# Fitting a helical minibinder to a proteasome assembly chaperone

How does a small protein cover a surface where greasy side chains lie among charges and exposed backbone? Burying hydrocarbon is usually favorable, but a polar group that loses its water needs a new partner. This site on a proteasome assembly chaperone family protein poses both problems at once. All structures and binding outcomes here are computed predictions, not experimental measurements.

Target sequence: MEGIQIYELKRMDLRGATVIDGFPSVGLVSSIVANYLINALNLTQIGIMDSVYFPTVALVRDGQPMNPVRIYAGPKQDERDQIVVFISEFQPPPNLIKAIASTVLDWAQDARCNLLVCPEGLIVDSKEDEGGDRQVEVYGIGSTDKTMDMIRKNNITVFEEGVITGVAGVLLNEGRKRDFDVITLLSEAHPDYPDARAAARAIEVIDKLLLHTELDARPLYEEAERIEMQLKSIHHQTEVAKKPSEPARPNMYG

Starting binder: GRTPRHEISLKFFQLMLGANEGFLRNLQAQAAEAGDSLDPEMAAYIEDLQRHVDNLRAMVRLLEAI

Predicted starting complex, target first:
Amino acid sequence: MEGIQIYELKRMDLRGATVIDGFPSVGLVSSIVANYLINALNLTQIGIMDSVYFPTVALVRDGQPMNPVRIYAGPKQDERDQIVVFISEFQPPPNLIKAIASTVLDWAQDARCNLLVCPEGLIVDSKEDEGGDRQVEVYGIGSTDKTMDMIRKNNITVFEEGVITGVAGVLLNEGRKRDFDVITLLSEAHPDYPDARAAARAIEVIDKLLLHTELDARPLYEEAERIEMQLKSIHHQTEVAKKPSEPARPNMYG
Amino acid sequence: GRTPRHEISLKFFQLMLGANEGFLRNLQAQAAEAGDSLDPEMAAYIEDLQRHVDNLRAMVRLLEAI
């Protein structure tokens, strides 16, 4: 789709880098992962993606205007993957998803990036678990034989059957079509609230794949516990006030 | 508690909420202008986005109460 372009704000050598997809997803897993990586790795903004079809708003944070879709990166490293992160606060409407995904992958290929990793939420239809000890399962699927070998070598459970929607789904298909390495990491997540626990598990898998255990996910687990405690408190109040109601229709993402 | 991570997460979700509220308002204005010619798939997307905004609003209120 014409009208979607990336504008470089800072020149950086990205050959061999890994790109992280931070467009909004089920449980906001990808958004939380992207935000975490930008902060934990002290990534700096190197570009924006813009379009006449994007929202006519400016986000302002700490006195700085922010574009709807932004690109962050860190300097090249000797011992671990160089990381590039696309981050956006906006869920793309359906008619822009393919164009956004194509633009990301075109850009990654032009910059000679090696790998695209898409953290994503996988909808779980469950409310039974109250403890904070339940382990979130993470599945993987890759666009190429090489990415499937990476998934198996790292003992990531293969995502055998299902549907991956949105930007992540198109990126996986485009990767297969172009013979470009794309990995989707599906972390079991609740669709109805930001799922920091699901994001923390995805971050641990990313750390294992790319960064060799340099990240600390404990702050996200602590955040998840606080959120889960508050949700249980509200659930108790709601159960007293009314009979159980049907949950909201699950999102189609996942 | 008063951990820096909790406070950072509140700002992040506040930004998510504000961005999507603005986006929703833009789409709703476009839908009103289109009237009967609005694509049904876009109409369904706007309803999904409304639910997303409602969920974000509830989450932000929950975090602010701590």
């Amino acid at each position: 789709m014409e009208g979607i372009q990336i504008y470089e704000l800072k020149r950086m050598d990205l050959r061999g880098a890994t790109v992280i997809d931070g467009f909004p997803s089920v449980g906001l897993v990808s958004s939380i992962v992207a935000n975490y990586l930008i902060n934990a790795l002290n990534l700096t903004q190197i570009g924006i993606m813009d379009s006449v079809y994007f929202p006519t708003v400016a986000l302002v944070r700490d006195g700085q205007p922010m574009n709807p879709v932004r690109i962050y990166a860190g300097p090249k490293q000797d011992e671990r993957d160089q990381i590039v992160v696309f981050i956006s606060e906006f869920q793309p409407p359906p008619n822009l998803i393919k164009a956004i995904a194509s633009t990301v992958l075109d850009w990654a290929q032009d910059a000679r990036c090696n790998l695209l990793v898409c953290p994503e939420g996988l909808i779980v239809d469950s409310k039974e678990d109250e403890g904070g000890d339940r382990q979130v399962e993470v599945y993987g699927i890759g666009s190429t034989d090489k990415t499937m070998d990476m998934i198996r070598k790292n003992n990531i459970t293969v995502f055998e059957e299902g549907v991956i929607t949105g930007v992540a789904g198109v990126l996986l298909n485009e990767g297969r079509k172009r013979d470009f390495d794309v990995i989707t990491l599906l972390s079991e997540a609740h669709p109805d609230y930001p799922d920091a626990r699901a994001a923390a598990r995805a971050i641990e898998v990313i750390d294992k794949l790319l960064l060799h255990t340099e990240l600390d996910a404990r702050p996200l687990y602590e955040e998840a516990e606080r959120i889960e405690m508050q949700l249980k408190s509200i659930h108790h109040q709601t159960e007293v006030a009314k009979k159980p109601s049907e949950p909201a229709r699950p999102n189609m993402y996942g | 508690g008063r951990t820096p991570r909790h406070e950072i997460s509140l700002k992040f979700f506040q930004l998510m909420l504000g961005a999507n509220e603005g986006f929703l308002r833009n789409l709703q204005a476009q839908a009103a202008e289109a009237g009967d010619s609005l694509d049904p798939e876009m109409a369904a997307y706007i309803e999904d986005l409304q639910r997303h905004v409602d969920n974000l609003r509830a989450m932000v209120r929950l975090l602010e109460a701590i």

The binder meets the target with two helices. Each variant makes replacements in the reference, the best design so far, and is compared with it.

## 1. Ser9Arg/Ile66Thr

Does Ser9Arg/Ile66Thr damage the interface? Yes, predicted binding suffers. In the reference, Ser9 on the first helix hydrogen-bonds to target Glu223, while the binder's terminal Ile66 rests against target Gln230. The variant cannot be placed reliably, so its contacts offer no explanation.

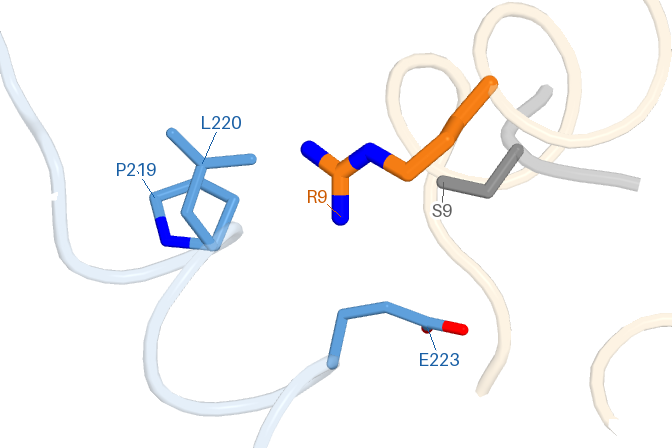
Ser9Arg beside target Pro219, Leu220 and Glu223, with the old side chain gray, the new one orange and target residues blue. These views use one predicted model apiece and draw its polar contacts as dashes; the text goes by what most predictions agree on, which may be fewer bonds.

## 2. Ala19Val

Should Ala19Val raise or lower binding? Raise it, the prediction says, and this variant becomes the reference. On the first helix, alanine touches target Leu59, Glu89 and Phe90. Valine gives up Phe90 but adds target Pro55, Val57 and Pro68, suggesting that its branched side chain fills a hydrophobic hollow more completely.

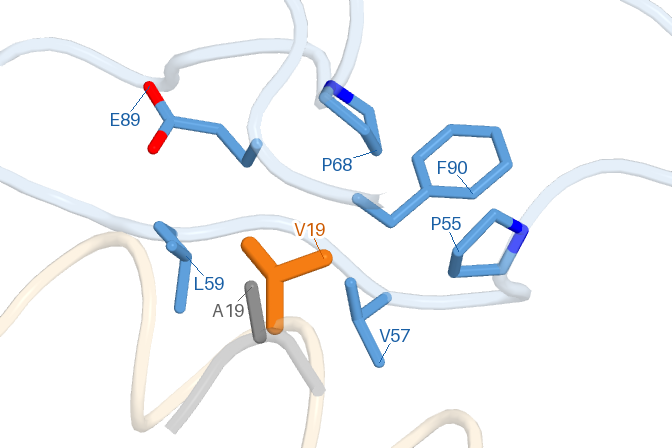
Ala19Val among target Pro55, Val57, Leu59 and Pro68.

## 3. His52Ile/Leu56Phe

Does His52Ile/Leu56Phe disrupt association? Yes, modelled association is much weaker. On the binder's second helix, position 52 leaves target Leu28 for Met252, while Phe56 presses on the Leu28 that leucine only grazed. The whole binder shifts, perhaps to accommodate the ring, though either replacement could be responsible.

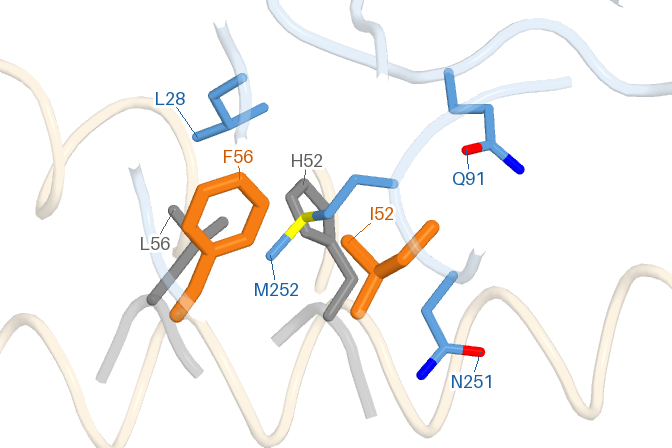
His52Ile/Leu56Phe near target Leu28, Gln91 and Met252.

## 4. Phe13Ala/Met16Asn

Does Phe13Ala/Met16Asn harm the interface? Yes, predicted binding suffers badly. Binder Phe13 lies against target Ile32 and Pro194, whereas alanine hardly reaches the proline. Asn16 keeps methionine's neighbors, target Leu28 and Glu89, but is shorter and polar. Together they probably strip too much hydrophobic surface from the first helix.

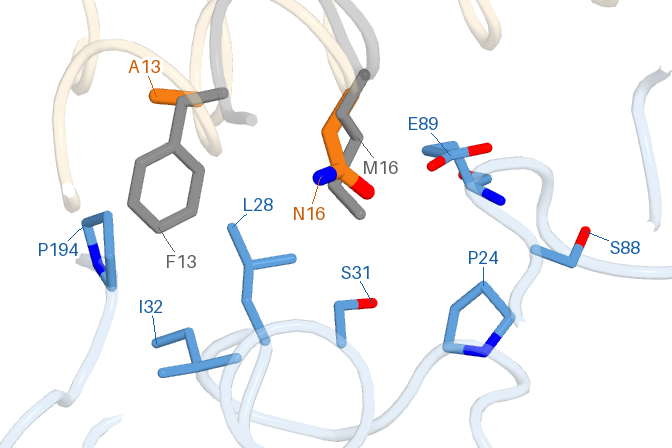
Phe13Ala/Met16Asn with target Leu28, Ile32, Glu89 and Pro194.

## 5. Asn20Arg/Asn26Arg

Would Asn20Arg/Asn26Arg strengthen or weaken binding? It is predicted to weaken it greatly. On the first helix, Asn20 hydrogen-bonds to the backbone of target Glu89, and Asn26 to target Thr56. Long, charged arginines may be unable to reproduce these close polar contacts, but there is no dependable pose to check.

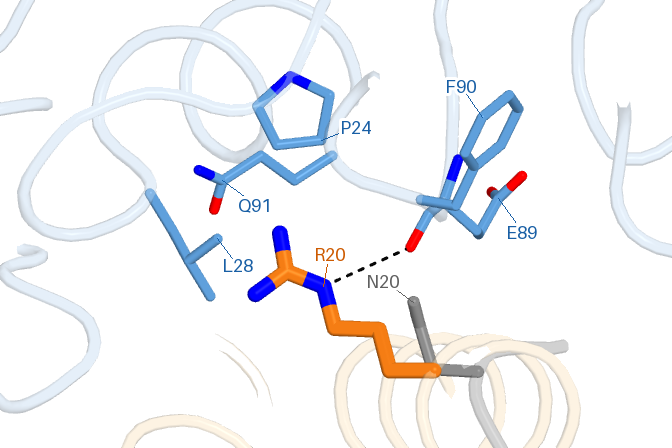
Asn20Arg near target Glu89, Phe90 and Gln91.

## 6. Lys11Trp

Does Lys11Trp disturb association? Yes, computed association weakens. Both side chains lean from the first helix onto target Arg61, so removing a positive charge might look helpful. Binder Leu15 loses touch with target Met66, but the contacts do not clearly explain the decline.

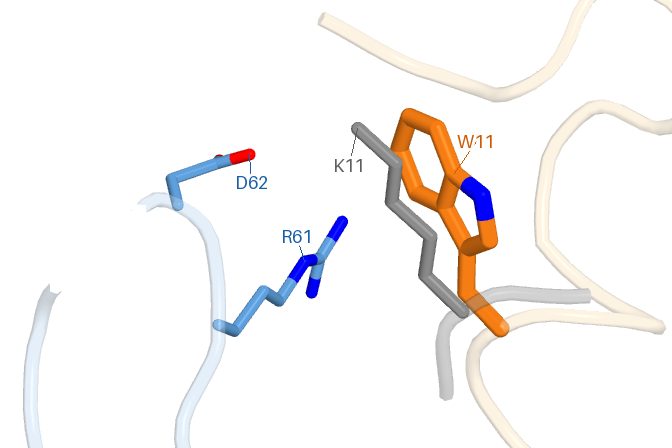
Lys11Trp beside target Arg61 and Asp62.

## 7. Val19Tyr/Met59Trp

Is Val19Tyr/Met59Trp damaging? Yes, binding is expected to suffer. Tyr19 reaches only the target residues that valine already touches. Trp59, on the second helix, adds target Leu28 and Ile32, while binder His52 loses Leu28. One or both large rings may crowd the interface.

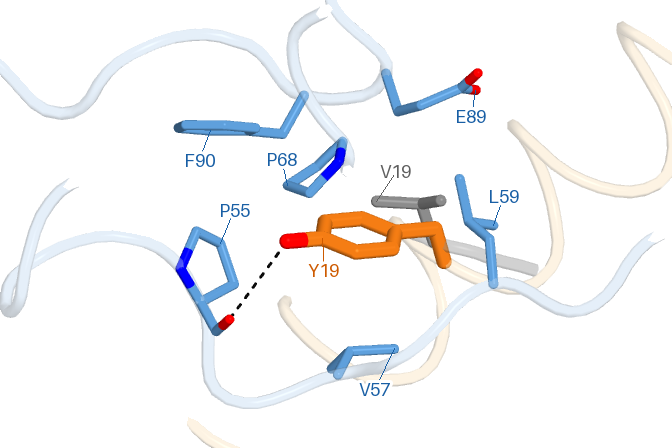
Val19Tyr among target Pro55, Val57, Leu59 and Pro68.

## 8. Met16Tyr

Does Met16Tyr move binding up or down? Down, according to the prediction. Tyrosine retains target Leu28 and Glu89 and adds Pro24, yet the wider reach does not pay. Flexible, nonpolar methionine probably fits this space better than a rigid ring with a hydroxyl.

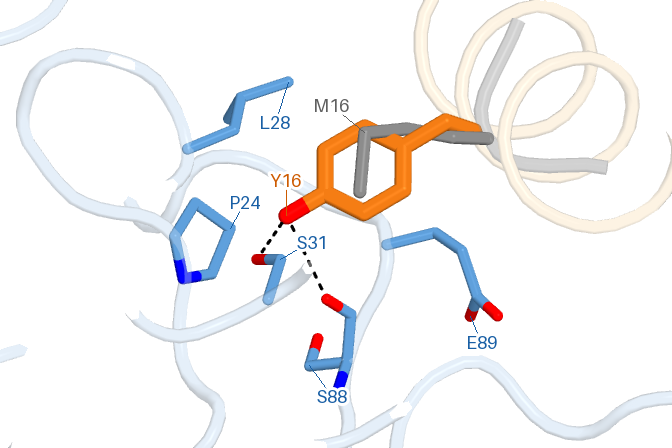
Met16Tyr with target Pro24, Leu28 and Glu89.

## 9. Lys11Ile/Asn20Asp

Does Lys11Ile/Asn20Asp disrupt association? Yes, predicted association falls sharply, and no reliable pose emerges. In the reference, Lys11 touches target Arg61 and Asn20 bonds to the target backbone at Glu89. Aspartate lacks asparagine's hydrogen-bond donor and would bring negative charge near that glutamate, a plausible cost, though Ile11 may contribute.

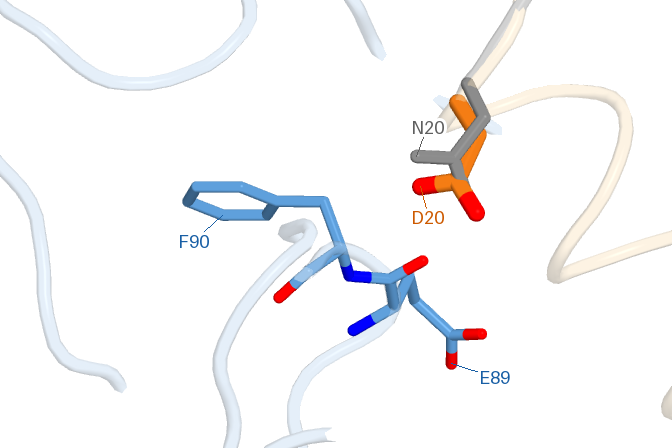
Asn20Asp, laid onto the reference pose, beside target Glu89 and Phe90.

## 10. His6Asp/Ser9Ala

Does His6Asp/Ser9Ala hurt the interface? No, predicted binding holds about level, and the reference stays. Early in the first helix, Asp6 forms a salt bridge with target Arg226, which histidine only brushed. Serine and alanine at position 9 both merely skim target Glu223. Small packing losses at binder Phe13 and Leu15 may offset the new bridge.

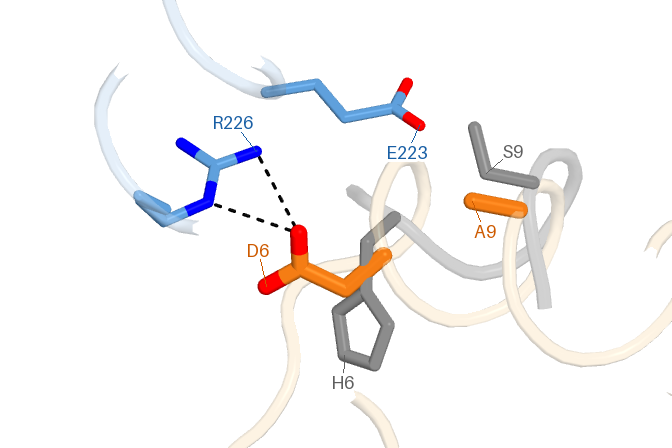
His6Asp/Ser9Ala facing target Glu223 and Arg226.

## 11. Asn20His/Ile66Pro

Should Asn20His/Ile66Pro raise or lower binding? Lower it, by a large predicted margin. The binder gives up the Asn20 amide that bonds to the target backbone, along with Ile66, which now rests on target Arg226. Without a trustworthy pose the cause is uncertain, although losing that amide again accompanies a steep drop.

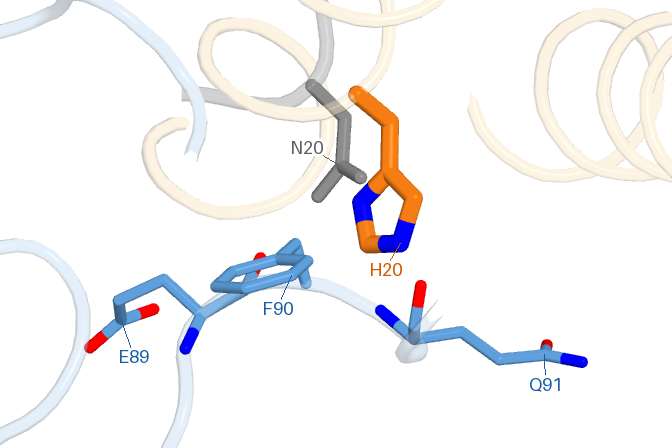
Asn20His beside target Glu89, Phe90 and Gln91.

## 12. Leu62Ser

Does Leu62Ser weaken association? No, modelled association is essentially unaffected, and the reference is kept. Late in the second helix, leucine touches target Gln230 and Leu231. Serine meets target Gln230 and Ile234, with a backbone hydrogen bond to the former, so a large hydrophobic side chain seems optional here.

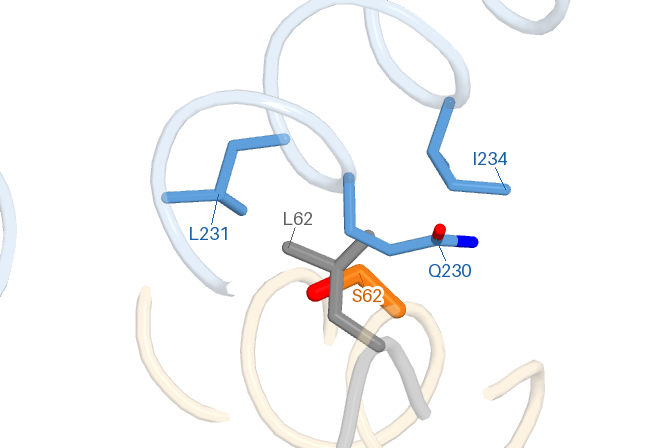
Leu62Ser against target Gln230, Leu231 and Ile234.

## 13. Met42Glu/Leu62Arg

Does Met42Glu/Leu62Arg damage the interface? Yes, computed binding suffers. On the second helix, Met42 grazes target Pro93 and Asn95, whereas glutamate finds no lasting partner. Arg62 trades target Gln230 and Leu231 for Ile234. Since serine is tolerated there, the new charges or arginine's length are likelier causes than the missing leucine.

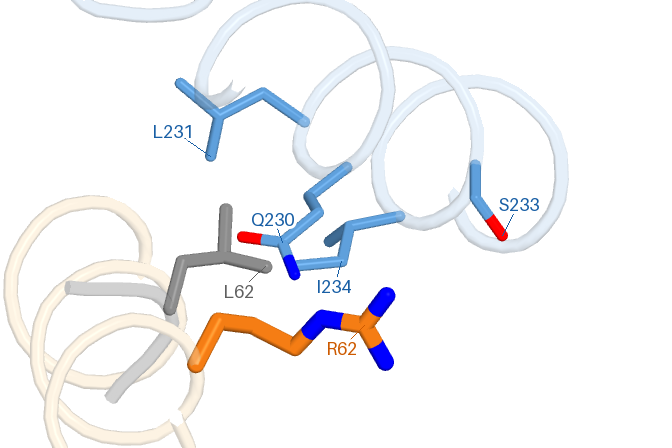
Leu62Arg near target Gln230, Leu231 and Ile234.

## 14. Leu15Trp/Tyr45His

Would Leu15Trp/Tyr45His help or hinder binding? It is expected to hinder it severely. On the first helix, Trp15 keeps leucine's partners and adds target Val60, Arg61 and a hydrogen bond to Glu89. On the second, Tyr45 bonds to the backbone of target Gln91 and covers Pro92, Pro93 and Pro94, but histidine retains only Pro93. Aromatic rings stack well on prolines, so that loss may matter, as may tryptophan's bulk.

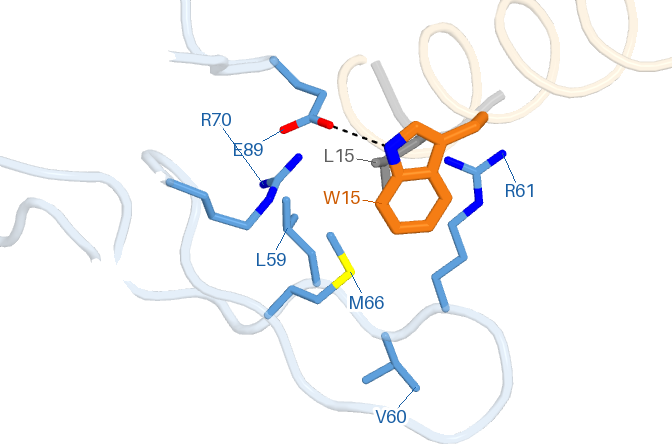
Leu15Trp among target Leu59, Arg61, Met66 and Glu89.

## 15. Phe12Ile/Leu56Val

Does Phe12Ile/Leu56Val disrupt association? Yes, predicted association weakens. Phe12 on the first helix spans target Ser31, Ile32 and Asn35, while isoleucine misses Ser31. Binder Val56 loses leucine's faint contact with target Leu28. Both side chains shrink, which probably loosens the packing.

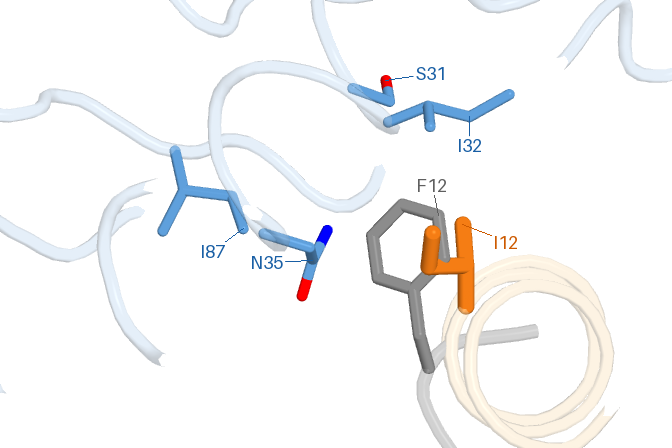
Phe12Ile against target Ser31, Ile32, Asn35 and Ile87.

## 16. Leu15Met/Asn20Gln

Does Leu15Met/Asn20Gln harm the interface? No, binding is predicted to hold about steady, leaving the reference in place. Met15 keeps target Leu59 and Met66 and exchanges Glu89 for Arg61. Gln20 still touches target Phe90 and bonds to the backbone at Gln91 instead of Glu89. A neutral amide thus appears to be the useful feature at binder position 20.

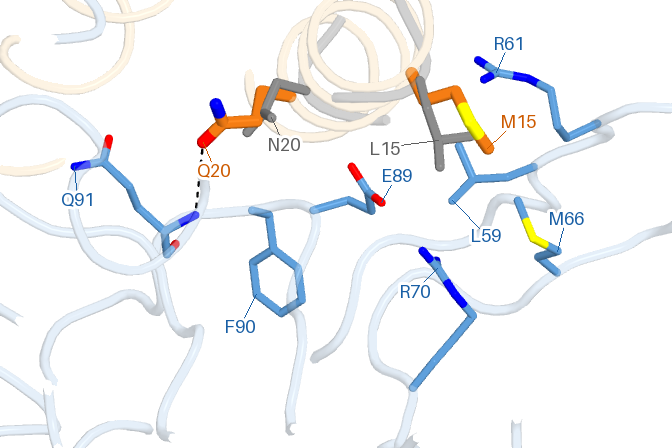
Leu15Met/Asn20Gln with target Leu59, Arg61, Phe90 and Gln91.

## 17. Ile8Glu/Gly22Gln

Should Ile8Glu/Gly22Gln raise or lower binding? Raise it, by prediction, and both first-helix replacements join Val19 in the reference. Where isoleucine simply touches target Asn39, Glu8 hydrogen-bonds to target Asn35 and Asn39 and forms a salt bridge with Arg61. Gln22 settles against target Val57, which glycine scarcely reaches. Better polar pairing and added packing could both contribute.

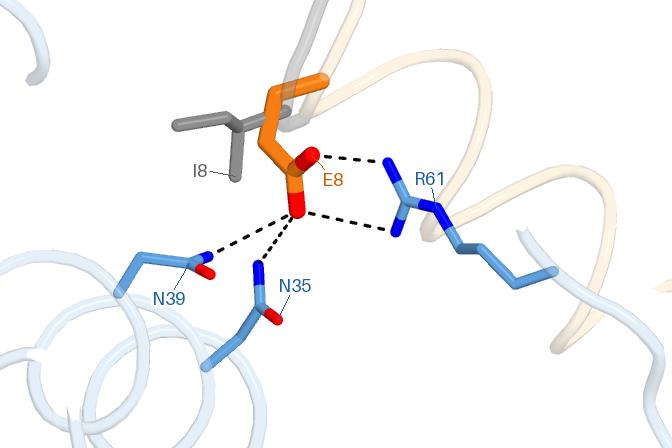
Ile8Glu among target Asn35, Asn39 and Arg61.

## 18. Arg5Phe/Met59Phe

Does Arg5Phe/Met59Phe disrupt association? No, predicted association improves greatly, and both replacements are kept. Early in the first helix, Phe5 extends arginine's contact with target Pro219 to Leu220 and Glu223. Binder Phe59 keeps target Pro194 and Ile227 but loses Tyr193, and binder His6 takes over from Ser9 in hydrogen-bonding to target Glu223. The rings probably bury nonpolar surface more effectively, though neither is tested alone.

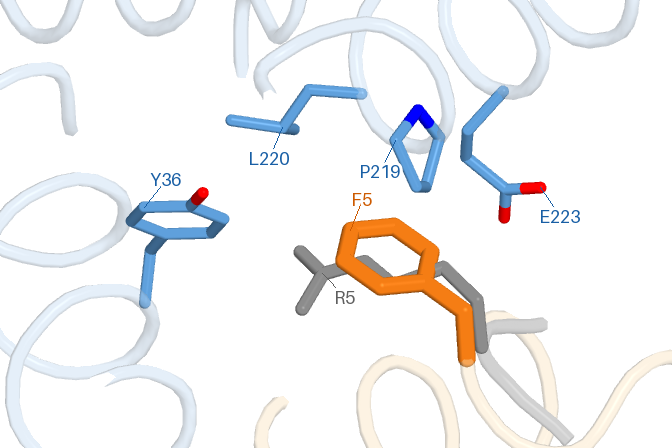
Arg5Phe beside target Tyr36, Pro219, Leu220 and Glu223.

## What this target wants

The best design is variant 18, which carries Arg5Phe/Ile8Glu/Ala19Val/Gly22Gln/Met59Phe and is predicted to bind far better than the start.

Its sequence: GRTPFHEESLKFFQLMLGVNEQFLRNLQAQAAEAGDSLDPEMAAYIEDLQRHVDNLRAFVRLLEAI

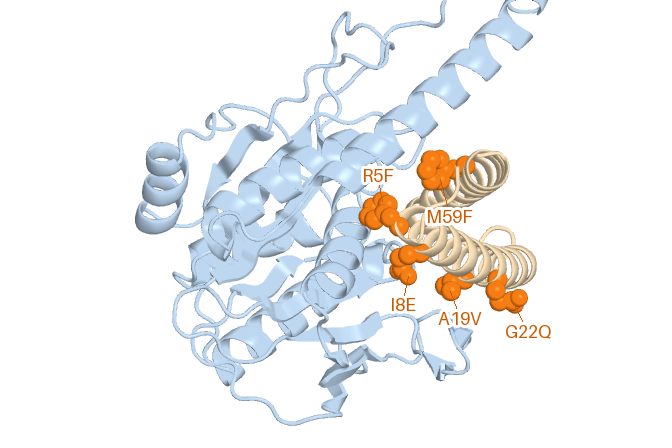
The final complex, with the target pale blue, the binder pale orange and side chains that differ from the start as orange spheres.

The predictions favor a hydrophobic binder face with carefully sized side chains. Single replacements support valine at 19 and flexible methionine at 16. Paired replacements, where credit is less certain, support phenylalanine at 5, 12, 13 and 59, and leucine or methionine at 15.

Around that face, they favor polar groups with specific partners: a neutral amide at 20 and tyrosine at 45 for the target backbone from Glu89 to Gln91, and glutamate at 8 for target Asn35, Asn39 and Arg61, accompanied by glutamine at 22. Binder positions 6, 9 and 62 tolerate some change.

The predictions discourage shrinking the central hydrophobic residues, losing the amide at 20, or adding large rings at 11, 15, 16, 19 or 56. Every variant that introduces arginine or tryptophan also fares worse. Touching more of this target seems to help only when the side chain suits the space and the chemistry it finds there.